The target is a TOBE domain-containing protein from a Betaproteobacteria bacterium.

Target sequence: MSNRIAVMNAGRIEQIGRPAEIYERPATRFVAEFIGRMNFFTRDEKIVAIRPERARLATERPEIGFAVRGAVRHVLYLGATLEYHLTLDSGERALVEAQNDGNAPPFAAGSIVWFTAPAESCFGM

Starting antibody Fv, with heavy (H:) and light (L:) chains each numbered sequentially: VH: QVQLQQSGPELVRPGVSVKISCKGSGYNFIVHAIHWVKQSHAESLEWIGVIRIFFGETNYNQKFKDKATMTVDISSSTAYLELARLTSEDSAIYYCARGYVQQGVMDYWGQGTLVTVSS VL: DIVMTQTPKFLLVSAGDKVTITCKASQSILLSLTWYQQKPGQSPKLLIYYADTRATGVPDRFTGSGYGTDFTFTISTVQAEDLAVYFCQQYEEEPYTFGGGTKVEIK

Co-folded model of the target and the binder:
Amino acid sequence: MSNRIAVMNAGRIEQIGRPAEIYERPATRFVAEFIGRMNFFTRDEKIVAIRPERARLATERPEIGFAVRGAVRHVLYLGATLEYHLTLDSGERALVEAQNDGNAPPFAAGSIVWFTAPAESCFGM
Amino acid sequence: QVQLQQSGPELVRPGVSVKISCKGSGYNFIVHAIHWVKQSHAESLEWIGVIRIFFGETNYNQKFKDKATMTVDISSSTAYLELARLTSEDSAIYYCARGYVQQGVMDYWGQGTLVTVSS
Amino acid sequence: DIVMTQTPKFLLVSAGDKVTITCKASQSILLSLTWYQQKPGQSPKLLIYYADTRATGVPDRFTGSGYGTDFTFTISTVQAEDLAVYFCQQYEEEPYTFGGGTKVEIK
């Protein structure tokens, strides 16, 4: 019943775990890039990593979780998903993936927003 | 407590190269970027580029691509700017500045290094 | 490259006056604008980022506003120690670019 996998780099193990664990908590930048795109931010003297599909946009700062101000640079329509491209107040670029339900997106290019994520979706490196 | 300490002034002849150092202290050097900025006059600031240390990336203003080389020594928390084939137009004050990864908000600046190319 | 046009070039004011400086970007930079202060003989100091957010320890008399292409920096009641050159800088797109600076002198 083991479904553990190893992510390898140049003959060395970067991380071992269940697929969900590696996806949720990549141990290194190499592992994070291996499994998909990732947001990286400098906060509190460390790197914080947040996957685009675990991030959300809001008009108000949430009381709990990760939150930072941003502005929507553009929105990409990728069929079943939307991709919001942001510049954050730090100048860091960020991505948010959202479901495309066929309605107009709630945020357009130029919108001032909060980039948010639940604390459990933030990974410190 | 955050400090960026730059090397001292340089007086050089045209055609030589110089290498300016910028030592960071009082913060986690690896997770912050280092920017370099040229000040030719009191009212003329130009962004040279950025080195994003954690990611091992450098990005140059195209204007400086053939003039400037940015490097870093992580073990000594020191960034370097090398300026090649100097001319009188390279005479300026050169600053290093700290920023967040991938960003141009330069929250702490070094004291500047005056480079004078004699004529 | 995004051109930052800063006006005026010079201001001669009395202590207590209001100072207003503007920057105009050649294309939208949304909110990605900083204001720096450079006192004589010193390196630049960050005052405001993201158009309107004061950096830590910056007095309330310094404010910024704007969105898109038009940005304003204000010193509500200028003091003698505010003698400096002020710069805007955009950080929306590389290469990052600066305004031409505004020299503020106090009578």

Nothing here was measured: all structures and binding effects are computed predictions.

## Trial 1

Honestly, the mutant with H:His32 to Tyr, H:Gln103 to Ser and H:Val105 to Ile looks like an improvement in predicted binding. In CDR-H1, the tyrosine keeps histidine's hydrogen bond to target Glu45 and adds packing against it and Thr42. In CDR-H3, the short serine hydrogen-bonds to the target's Ser90 backbone, while isoleucine extends valine's reach from Ser90 to Gly91. The credit is shared, and this design becomes the incumbent.

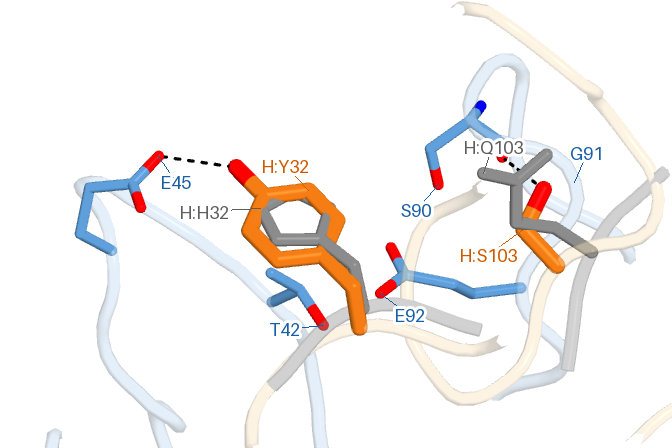
H:Gln103 to Ser and H:His32 to Tyr near target Thr42, Glu45, Ser90 and Gly91, with old side chains gray, new ones orange and the target blue. Each close-up shows one of several predicted models, with close polar atoms joined by dashes; a bond that most other predictions lack is treated as absent in the text.

## Trial 2

After H:Phe54 to Val and H:Tyr100 to Asp, modelled binding drops far below the incumbent's, and the model cannot place the antibody reliably. The phenylalanine met target Arg29, Ile47 and Met125; the tyrosine met Thr42, Ser90 and Glu92. Both replacements sacrifice aromatic surface, and aspartate may also repel Glu92.

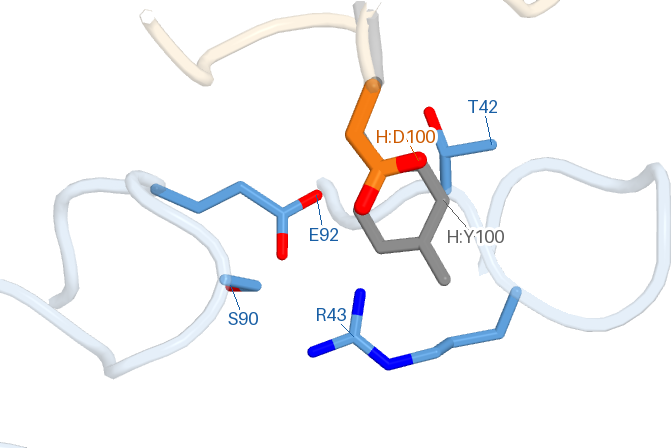
H:Tyr100 to Asp, overlaid on the incumbent's pose, near target Thr42, Ser90 and Glu92.

## Trial 3

For the variant with H:Ser103 to Gln, L:Ser32 to Ala and L:Glu93 to Asp, predicted binding strength shrinks sharply. No dependable pose emerges. The light-chain residues only grazed the target, so losing H:Ser103's hydrogen bond is a plausible but unproven cause.

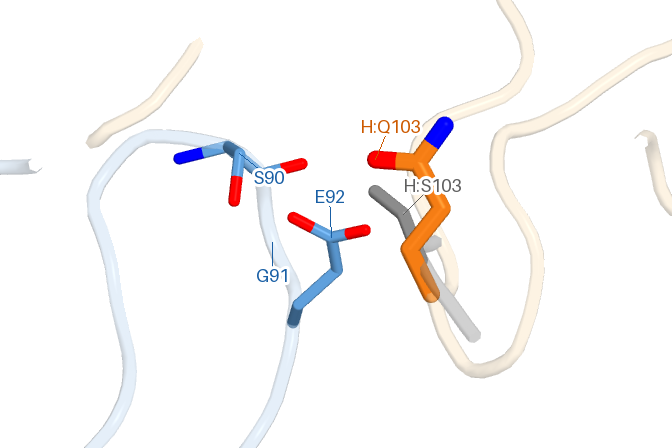
H:Ser103 to Gln beside target Ser90, Gly91 and Glu92.

## Trial 4

The mutant with H:Val101 to Ser and H:Ser103 to Gln looks like a step backward in the prediction. Position 101 trades its backbone hydrogen bond with target Thr42 for a bond to the Ser90 backbone, which position 103 gives up. H:Tyr100 loses contact with Thr42 and Glu92, suggesting a shifted loop.

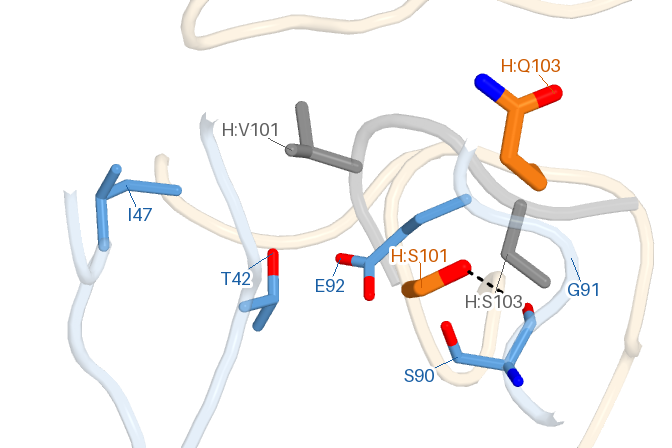
H:Ser103 to Gln and H:Val101 to Ser among target Thr42, Ser90, Gly91 and Glu92.

## Trial 5

Per the model, binding after H:Gly56 to Leu and H:Ser103 to Gln moves steeply downward. Neither residue at 56 makes lasting target contact, though leucine could strain CDR-H2. Glutamine lies against target Glu92 instead of bonding to Ser90, and H:Ile105 also loses Ser90.

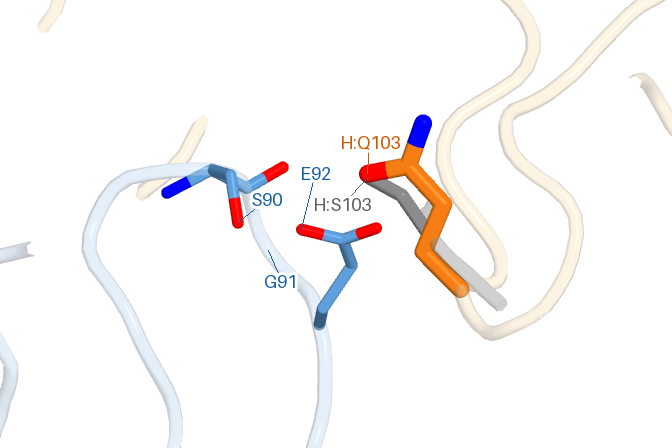
H:Ser103 to Gln near target Ser90, Gly91 and Glu92.

## Trial 6

With H:Phe55 to Asp and H:Tyr100 to Gln, expected binding strength shrinks. The phenylalanine rested against target Arg29 and Phe40, whereas aspartate merely brushes Tyr23. Glutamine gains a hydrogen bond to the Thr42 backbone but loses Ser90. Polar contacts apparently do not repay the lost rings.

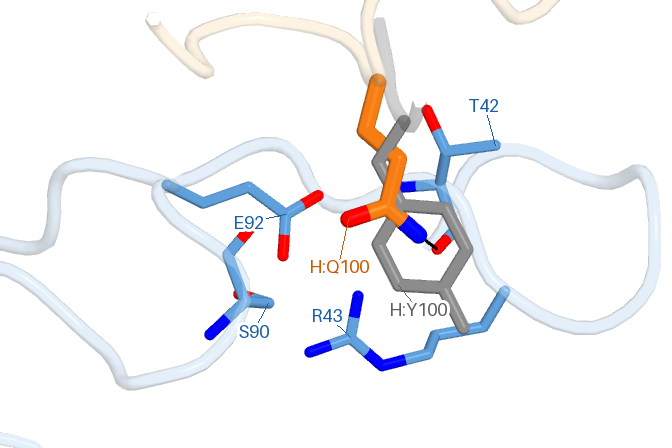
H:Tyr100 to Gln near target Thr42, Ser90 and Glu92.

## Trial 7

The mutant with H:Arg98 to Tyr, L:Tyr50 to Phe and L:Tyr91 to Asp looks like a long step backward in predicted binding. Its placement is uncertain. Phenylalanine lacks the hydroxyl with which L:Tyr50 can bond to the target's Gly70 backbone, and aspartate replaces a ring lying against Gly91. H:Arg98 had no persistent target contact but may support CDR-H3.

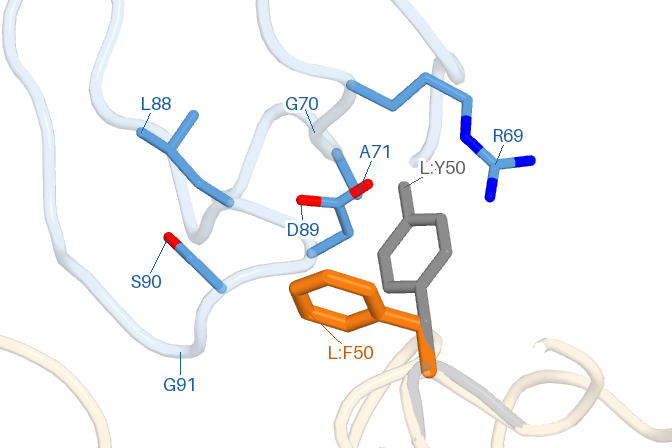
L:Tyr50 to Phe, overlaid on the incumbent's pose, near target Arg69, Gly70, Leu88 and Asp89.

## Trial 8

After H:Phe54 to Tyr, H:Val101 to Tyr and L:Leu31 to Met, modelled binding moves neither up nor down, and the incumbent stays. H:Tyr54 loses target Arg29 but retains Ile47 and Met125. H:Tyr101 preserves the backbone bond to Thr42 and reaches Ile47, while methionine loosens the contact with Ile112. Small gains and losses may cancel.

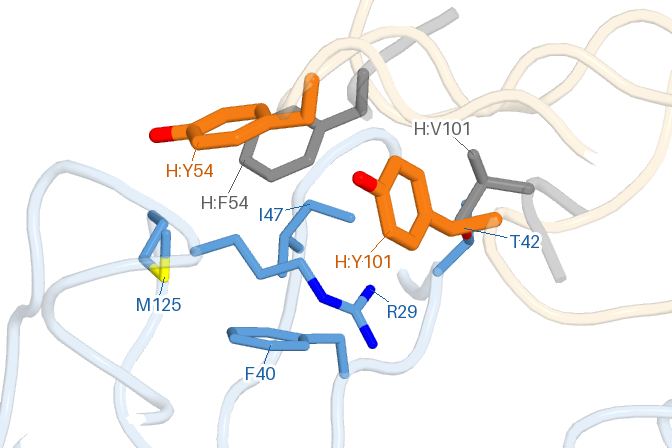
H:Phe54 to Tyr and H:Val101 to Tyr around target Thr42, Ile47 and Met125.

## Trial 9

For the variant with H:Ser103 to Gln and H:Ile105 to Pro, computed binding strength falls greatly. Glutamine bonds to the backbone of target Gly91 rather than Ser90. Proline scarcely reaches either residue, both of which isoleucine covered, and its rigid ring may distort CDR-H3.

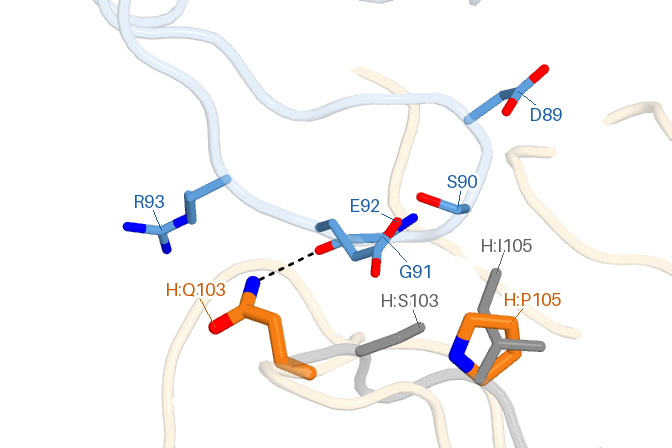
H:Ser103 to Gln and H:Ile105 to Pro beside target Ser90, Gly91 and Arg93.

## Trial 10

The mutant with H:Phe54 to Tyr and L:Tyr91 to Lys looks like a major setback in the prediction. H:Tyr54 keeps target Ile47 and Met125 and adds a hydrogen bond to the latter's backbone, but lysine abandons Gly91. Since H:Tyr54 was tolerated in trial 8, the flexible, charged lysine is the likelier cause.

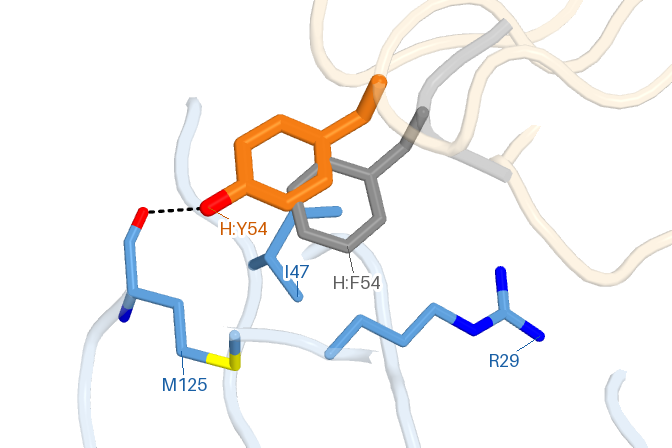
H:Phe54 to Tyr near target Arg29, Ile47 and Met125.

## Trial 11

Per the model, binding after H:Tyr32 to Trp and H:Phe55 to Leu moves downward. Tryptophan keeps target Thr42 but loses the packing and hydrogen bond with Glu45. Leucine retains Phe40 and the backbone bond to Arg29, yet no longer lies against that arginine. Hydrophobic bulk alone seems insufficient.

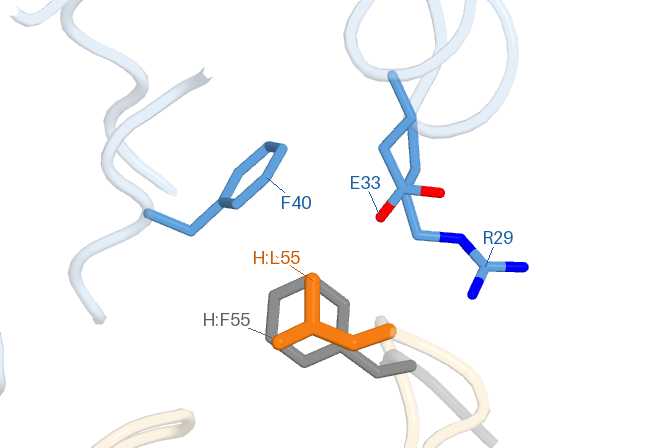
H:Phe55 to Leu near target Arg29 and Phe40.

## Trial 12

With H:Tyr27 to Arg and H:Gly104 to Leu, predicted binding strength shrinks. Arginine, like tyrosine, only skims target Glu45. Leucine adds packing against Gly91 and a backbone bond with Ser90, but H:Asn28 loses a bond to Glu45 and H:Tyr32 leaves Thr42. The local gain may come at CDR-H1's expense.

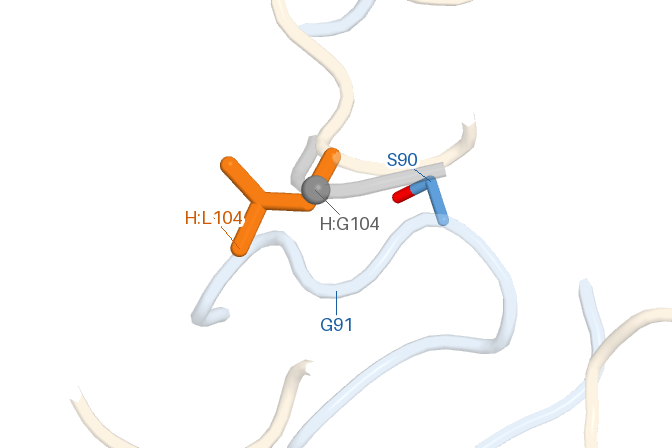
H:Gly104 to Leu beside target Ser90 and Gly91, with the incumbent overlaid on the new pose.

## Trial 13

The mutant with L:Glu92 to Leu and L:Glu93 to Asp looks like an improvement in predicted binding and becomes the incumbent. In CDR-L3, leucine gives up glutamate's salt bridge to target Arg73 and hydrogen bond to Thr87, instead nestling against both while keeping the backbone bond to Arg93. Aspartate forms salt bridges with both arginines, which the longer glutamate hardly reached. The pair seems to divide packing and charge pairing usefully; the same aspartate did not rescue trial 3.

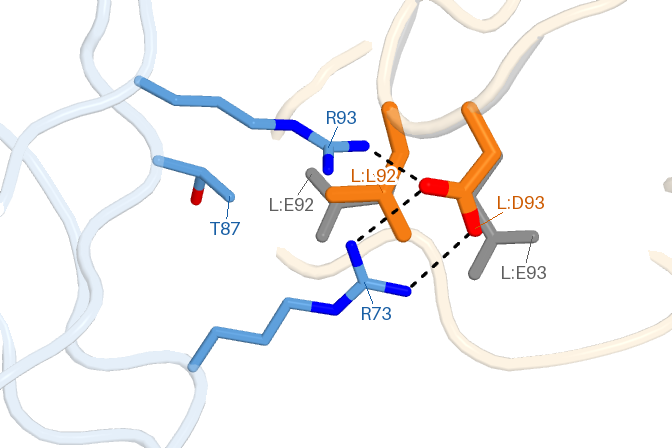
L:Glu92 to Leu and L:Glu93 to Asp among target Arg73, Thr87 and Arg93, with the earlier binder overlaid on the new pose.

## Trial 14

After H:Val101 to Leu and L:Tyr91 to Val, modelled binding holds about level, and the incumbent stays. Leucine reproduces valine's backbone bond to target Thr42 and contact with Ile47. L:Val91 only grazes Gly91, suggesting that the ring there is dispensable.

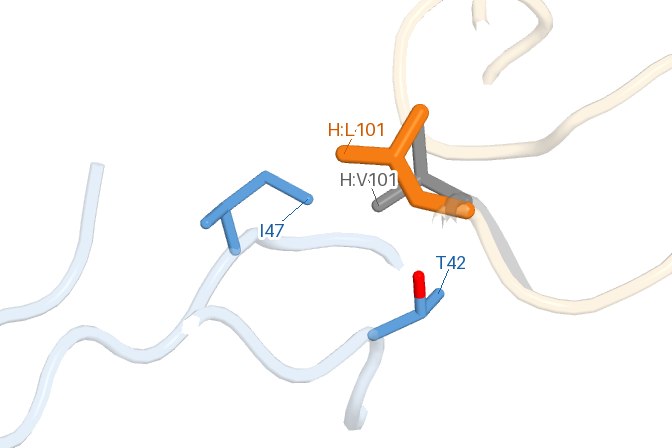
H:Val101 to Leu near target Thr42 and Ile47.

## What the predictions favor

The best design comes from trial 13 and is predicted to bind far better than the start. It carries H:Tyr32, H:Ser103, H:Ile105, L:Leu92 and L:Asp93.

Final sequence: VH: QVQLQQSGPELVRPGVSVKISCKGSGYNFIVYAIHWVKQSHAESLEWIGVIRIFFGETNYNQKFKDKATMTVDISSSTAYLELARLTSEDSAIYYCARGYVQSGIMDYWGQGTLVTVSS VL: DIVMTQTPKFLLVSAGDKVTITCKASQSILLSLTWYQQKPGQSPKLLIYYADTRATGVPDRFTGSGYGTDFTFTISTVQAEDLAVYFCQQYLDEPYTFGGGTKVEIK

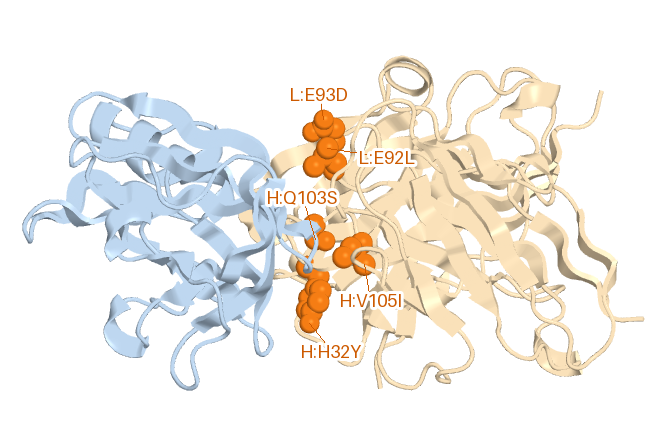
The final complex, with the target pale blue, the antibody pale orange and side chains that differ from the start as orange spheres.

Around target Thr42, Glu45 and Ile47, the predictions favor tyrosine at H:32 and a hydrophobic residue at H:101 that preserves the backbone bond. They favor rings at H:54, against Ile47 and Met125, and H:55, against Tyr23 and Phe40. The target's Ser90–Gly91 turn suits H:Tyr100, a short hydrogen-bonding H:Ser103 and a branched H:Ile105, with L:Tyr50 bonding to the nearby Gly70 and Ala71 backbone. Target Arg73 and Arg93 suit a nonpolar L:92 beside a short, acidic L:93.

The predictions disfavor glutamine at H:103, charge at L:91, and loss of the rings at H:54, H:55 or H:100. Because every mutation is tested alongside others, these preferences remain inferences.